The target, a ketosteroid isomerase-like protein, has this sequence: MATATMQTDVSKDQAEVLAVIDQLRKTNHDKDAAGFAALFAADAADYNLAPPLSHLGIDRREKQAWFDSWDGPVEVEAHDFEVTVSGDVAFCHGFMHMKATAKAGARLVSFWMRSTLHLKREAGQWRITHSHTSVPFYMDGSLRPAFDLQP

The starting design is a 90-residue minibinder: GLSRAERRAELLAAVREALAIEDRDEQAEAVNAVLSEISPFFDPENPDDVEFLREVQAILMGYIRENGIYYSALYYSIYYFFLFMFAEVR

Predicted structure:
Amino acid sequence: MATATMQTDVSKDQAEVLAVIDQLRKTNHDKDAAGFAALFAADAADYNLAPPLSHLGIDRREKQAWFDSWDGPVEVEAHDFEVTVSGDVAFCHGFMHMKATAKAGARLVSFWMRSTLHLKREAGQWRITHSHTSVPFYMDGSLRPAFDLQP
Amino acid sequence: GLSRAERRAELLAAVREALAIEDRDEQAEAVNAVLSEISPFFDPENPDDVEFLREVQAILMGYIRENGIYYSALYYSIYYFFLFMFAEVR
């Protein structure tokens, strides 16, 4: 009885965190900047691919501008995420696969990123408190981003 | 037809014409259209094309900087366009 209740609670907590991750996918697909920003704490530390080095919170106008640079849906799918939940704190890491058509150049892009998320539950609501996304670069003099790598 | 050098000059002029558009949405569409002409023309193994692409980048990023419009749709279009185009240059 107690063991089953504890396992159900952990499974429920992990499912709730995974649902937030799935909402990242859905809000990107729908280009829903407000819905995307709502998944984050107001003061979330966001380390993204493009400058600047860091953001505090998600700026909805900038996220909408980012969405407006793509033609059609923006597909960002989470892969191989490992989620750890302890009480009202969670952290996870995995890969994100982005696929979208850039308006500039009419170019389909498809590449893999490394992703780390920290989450906190407050008043029954899981929100992202930290997001770190990166792509390696080649140290062969070119310093090209390694968009050709796959998990 | 046009030589590659003449085509590069034509495309540079088109970039500058697109930036002269005052409406931000129309400007972004025009810039995207010129970049869509540059993409299939560009040969990453041609050094003159690579230098041309750097010049286009300098013009566009200079405009972004001078007008203080970082984190706009135009900025992100420019950022990702050059990120992926230069990723194919050795």

The site includes a target helix bearing E62, A65, W66, D68 and S69, a loop from K103 to G105, and a largely nonpolar patch around V109, F111 and F147. Binder helix 4 lies across all of these, while binder helix 2 meets the loop. All structures and binding changes described here are computed predictions, not laboratory observations. Edits are always to the binder, and each candidate is built on and compared with the incumbent, the best design so far.

The first candidate, N32W with S77Q, gives a large loss of predicted affinity. Binder N32 rests against target K103 and A104, and binder S77 grazes target S69 and A104. Both replacements are bulkier and may crowd the loop, but the candidate cannot be placed reliably, so its contacts are unknown.

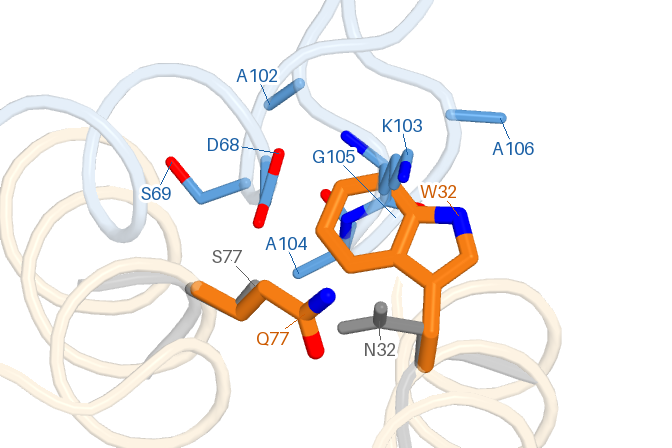
N32W and S77Q laid onto the starting pose near target S69, K103 and A104, with old side chains gray, new ones orange and target residues blue. Each close-up shows one of several predicted models, with close polar atoms joined by dashes; the text follows the consensus of the predictions, so the two can differ.

With S39L, Y75R and Y76I, the binder is expected to bind much less tightly. In the incumbent, S39 meets target G105, Y75 brushes target P51, and Y76 lies against target A65 and W66. No dependable binding arrangement emerges, and the blame cannot be assigned to one edit.

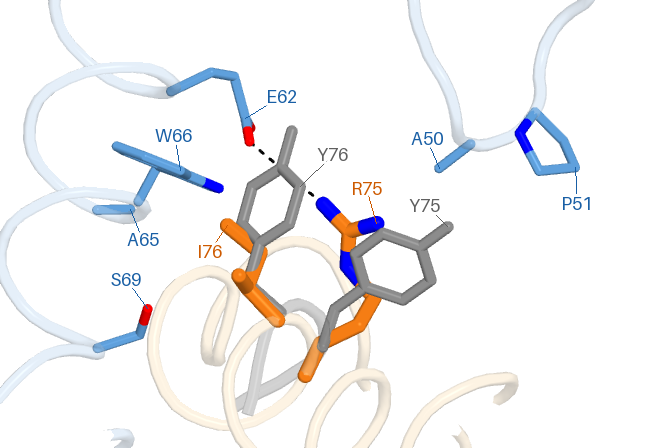
Y76I and Y75R beside target P51, A65 and W66.

The modelled grip of the S36D candidate loosens. Binder S36 hydrogen-bonds to the backbone of target K103, G105 and A106, and aspartate drops the K103 bond. Target R107 also gains a hydrogen bond from binder S39 but loses touch with binder F84. A charged group may suit this close approach to the backbone less well than a neutral hydroxyl.

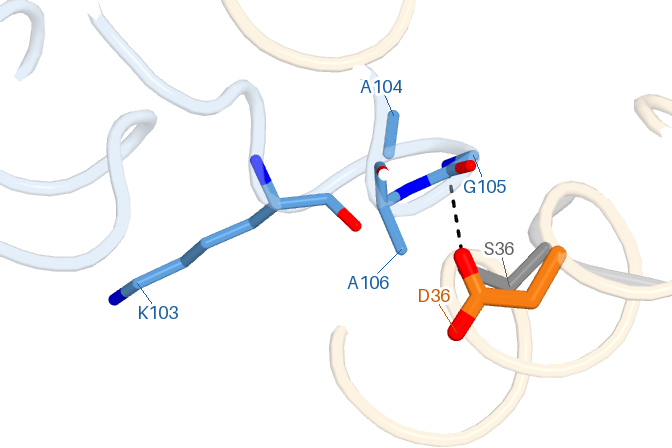
S36D against target K103 through A106.

Were the binder to take on S36Q and Y76I, the predicted result would be a loss of binding. Glutamine touches target G105 and A106 but makes none of serine's backbone hydrogen bonds, perhaps because it is too long. Isoleucine stays against target A65 and W66 and adds S69. New hydrogen bonds from binder S39 and S77 do not make up the difference, and either edit could be responsible.

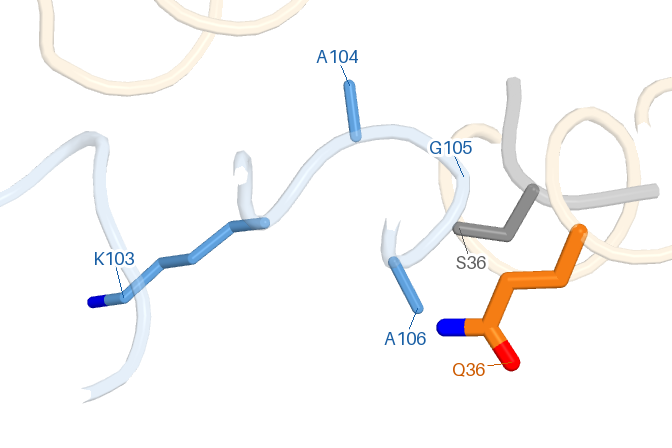
S36Q alongside target K103 through A106.

The A73E candidate gains predicted affinity and becomes the incumbent. Alanine touches only target D68, whereas glutamate also reaches target S69 and forms a salt bridge with target K103. That pairing probably outweighs the cost of bringing a negative charge near D68.

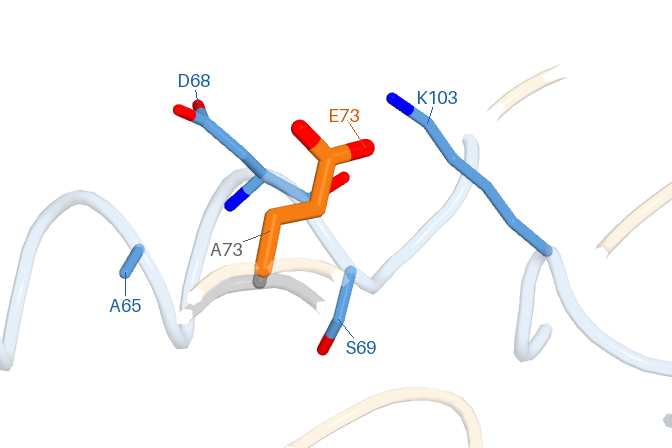
A73E among target D68, S69 and K103.

With S77Q alone, the binder is expected to bind far less tightly. Glutamine presses on target S69 and A104, which serine only skims. Meanwhile, binder N32 loses target A104, and binder S36 loses its bonds to the backbone of target K103 and A106. The larger side chain seems to wedge the loop away from helix 2, so closer contact in one place can cost more in another.

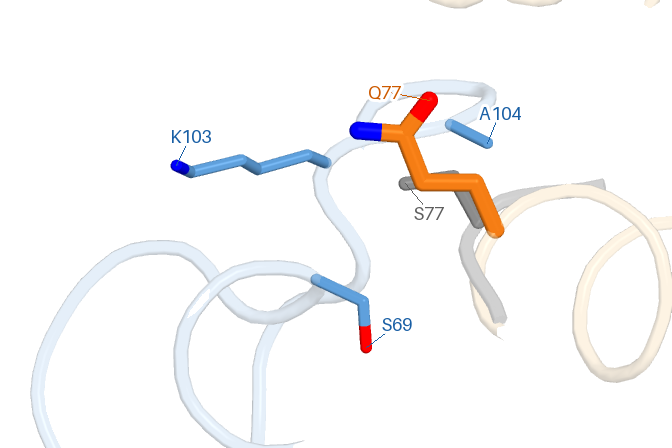
S77Q near target S69, K103 and A104.

The computed grip of the Y76M candidate loosens sharply. Methionine keeps tyrosine's partners, target A65 and W66, but binder S36, Y71 and E73 lose their links to target K103, P52 and S69, respectively. A rigid ring may seat helix 4 in a way that a flexible chain cannot.

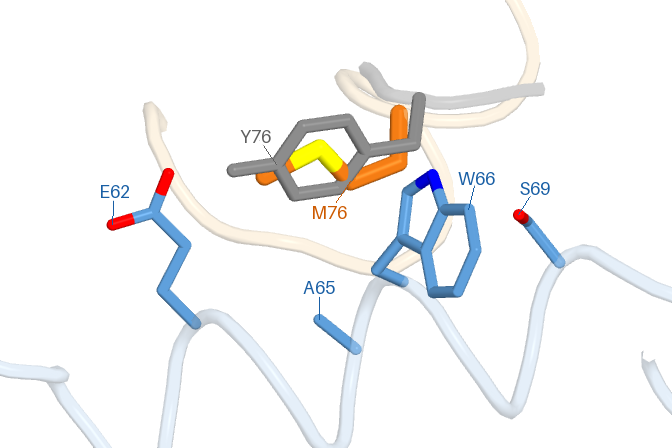
Y76M facing target A65 and W66.

Adopting Y71E, Y79F and F81Y would weaken predicted binding. Binder position 71 gives up target P52 and brings a negative charge near target D59 and E62, a plausible source of repulsion. Binder F79 keeps target A50 but loses P51, while binder Y81 retains target A104 and G105. The edits' separate costs are unresolved.

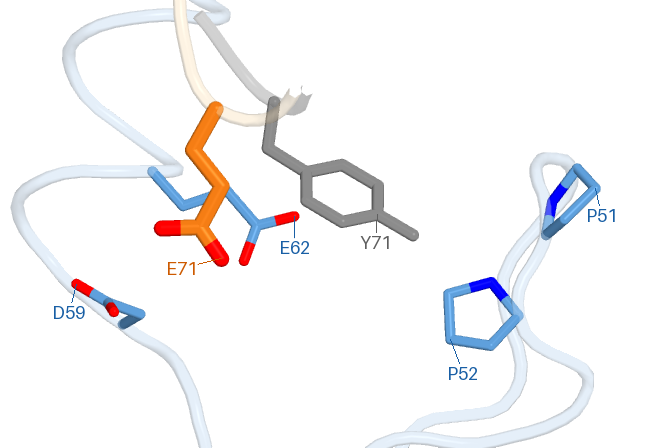
Y71E near target P52, D59 and E62.

The candidate with Y76L, F84V and E88Q shows a steep fall in predicted affinity. In the incumbent, Y76 covers target A65 and W66, F84 nestles among target R107, V109, F111 and F147, and E88 forms a salt bridge with R107. Removing the rings and the charge together may strip away too much, though the modelled complex is too uncertain to show new contacts.

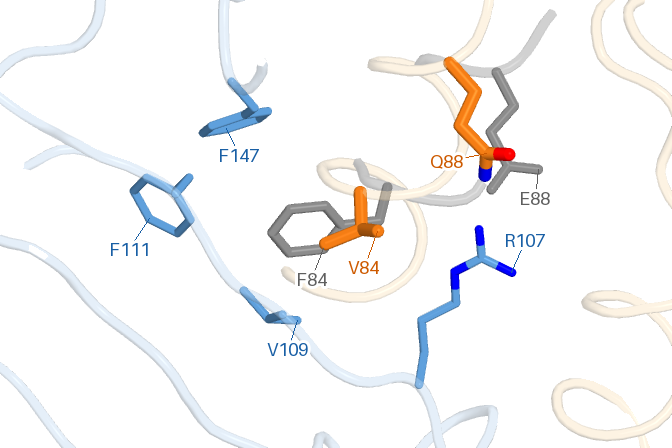
F84V and E88Q by target R107, V109, F111 and F147.

With S72D, the binder is expected to bind about as tightly, and the edit is not kept. Serine grazes target A65, and aspartate adds only a glancing contact with target R61. No salt bridge forms, which may be why the opposite charges bring no clear benefit.

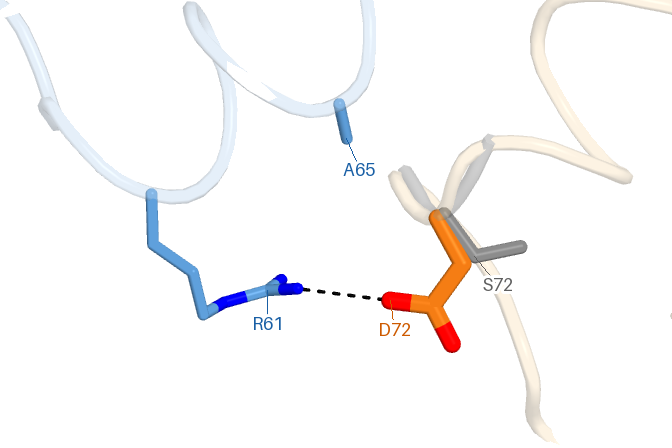
S72D next to target R61 and A65.

The predicted grip of the candidate with S39G, E73S and M85K slackens greatly. Glycine loses steady contact with target G105, serine touches target A65 and D68 but forfeits the bridge to K103, and lysine puts a positive charge near target R107. Any of these could contribute.

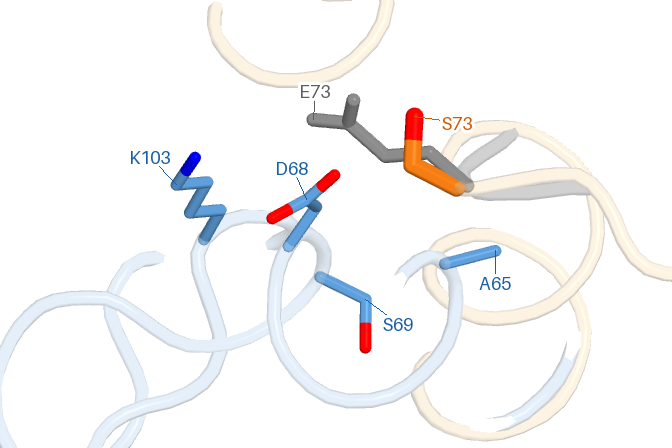
E73S with target A65, D68 and K103.

Were the binder to carry N32E, Y71K and E73A, computed binding would decline. Binder E32 keeps asparagine's contacts with target K103 and A104, and binder K71 holds target E62 but loses P52. Restoring alanine at 73 undoes the earlier favorable edit and its salt bridge, which probably explains part of the loss.

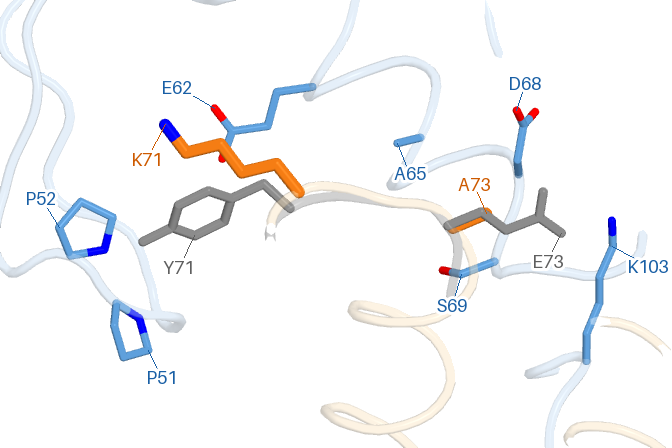
E73A and Y71K near target P52, E62, D68 and K103.

Pairing S36T with I69L raises predicted affinity, and both edits pass into the incumbent. Threonine keeps a small hydroxyl-bearing side chain against target G105 and still bonds to its backbone, although the bonds to target K103 and A106 are absent in this comparison. Binder position 69 has no lasting target contact before or after. The contacts do not explain the gain.

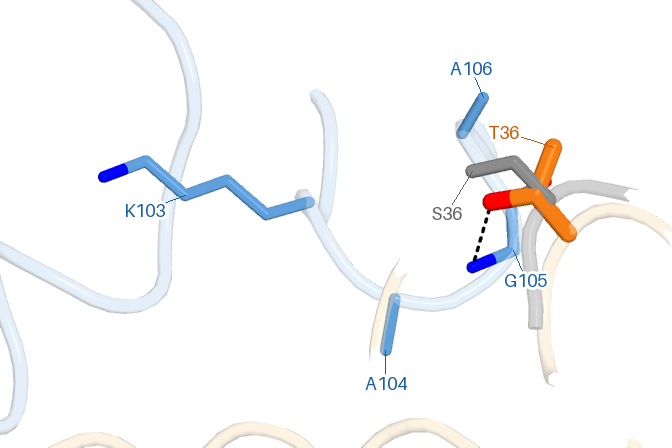
S36T beside target K103 through A106.

With L35K, E73L and Y80F, the binder is expected to bind much more weakly. The incumbent's L35 leans on target A104, its E73 pairs with target K103, and its Y80 sits against target W66 and W70 while hydrogen-bonding to W66. The edits put a charge at a nonpolar contact and remove both the carboxylate and the hydroxyl. No trustworthy pose results, so what matters most is unclear.

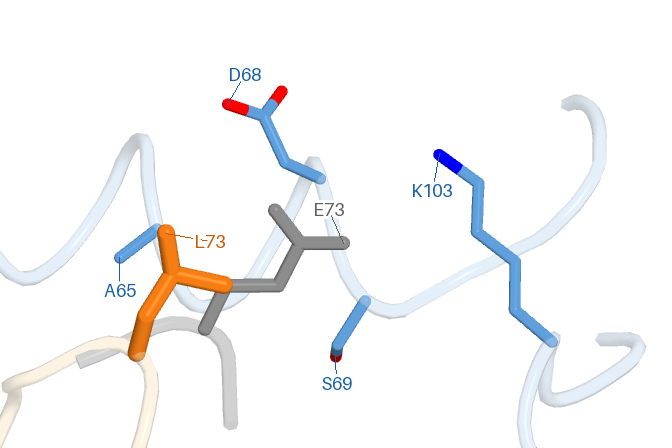
E73L amid target D68, S69 and K103.

The modelled grip of the candidate with A28T, Y71G and S72T tightens, and all three edits are carried forward. Binder position 28 still makes no steady contact, and T72 skims target A65 as serine did. Glycine trades tyrosine's contacts with target P52 and E62 for a light touch on E62 and A65. It might let the binder's loop turn more easily, but the contacts offer no explanation and no edit is tested alone.

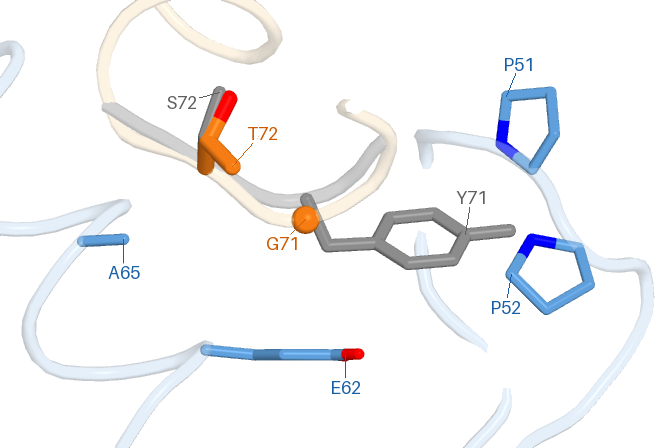
Y71G and S72T by target P52, E62 and A65.

Taking on E73D, L83E and F84M would bring a large predicted loss of binding. The shorter aspartate stays near the like charge of target D68 without bridging to target K103. Binder E83 sets a charge against the nonpolar ring of target F147, and binder M84 keeps target V109, F111 and F147 but loses R107. Each is a plausible cost, and new contacts from binder S39 and M85 to target R107 do not compensate.

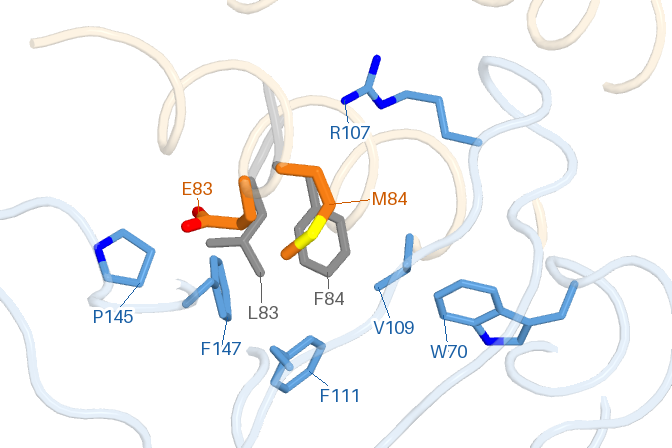
F84M and L83E against target R107, V109, F111 and F147.

The best design overall carries A28T, S36T, I69L, Y71G, S72T and A73E, and is predicted to bind far better than the start, with a confidently modelled interface: GLSRAERRAELLAAVREALAIEDRDEQTEAVNAVLTEISPFFDPENPDDVEFLREVQAILMGYIRENGLYGTELYYSIYYFFLFMFAEVR

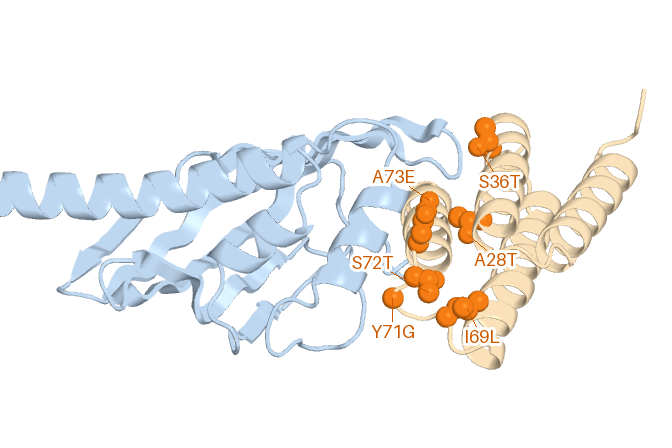
The final complex, with the target pale blue, the binder pale orange and side chains that differ from the start as orange spheres.

The predictions favor a binder whose helix 4 presents a broad aromatic and nonpolar face: Y76 and Y80 around target W66, Y79 at target A50 and P51, F81 at target A104 and G105, and L83, F84 and A87 around target F147. Of these, only Y76 is tested by a lone edit, so the case for the others rests on contacts and combined edits. Acidic side chains flank this face, with binder E73 long enough to reach target K103 and binder E88 paired with target R107.

Along the target's K103 to G105 loop, the predictions favor a small hydroxyl-bearing residue at binder position 36, where the final model shows threonine bonded to the backbone of target K103 and G105. They also favor a small serine at 77, with binder N32, L35 and S39 left in place. The ring at binder position 71 appears dispensable, at least alongside A28T and S72T. They disfavor added bulk against the target's loop, replacement of binder Y76 and loss of the E73 salt bridge. More tentatively, they disfavor a charge against target F147 and uncompensated like charges near target E62 or R107.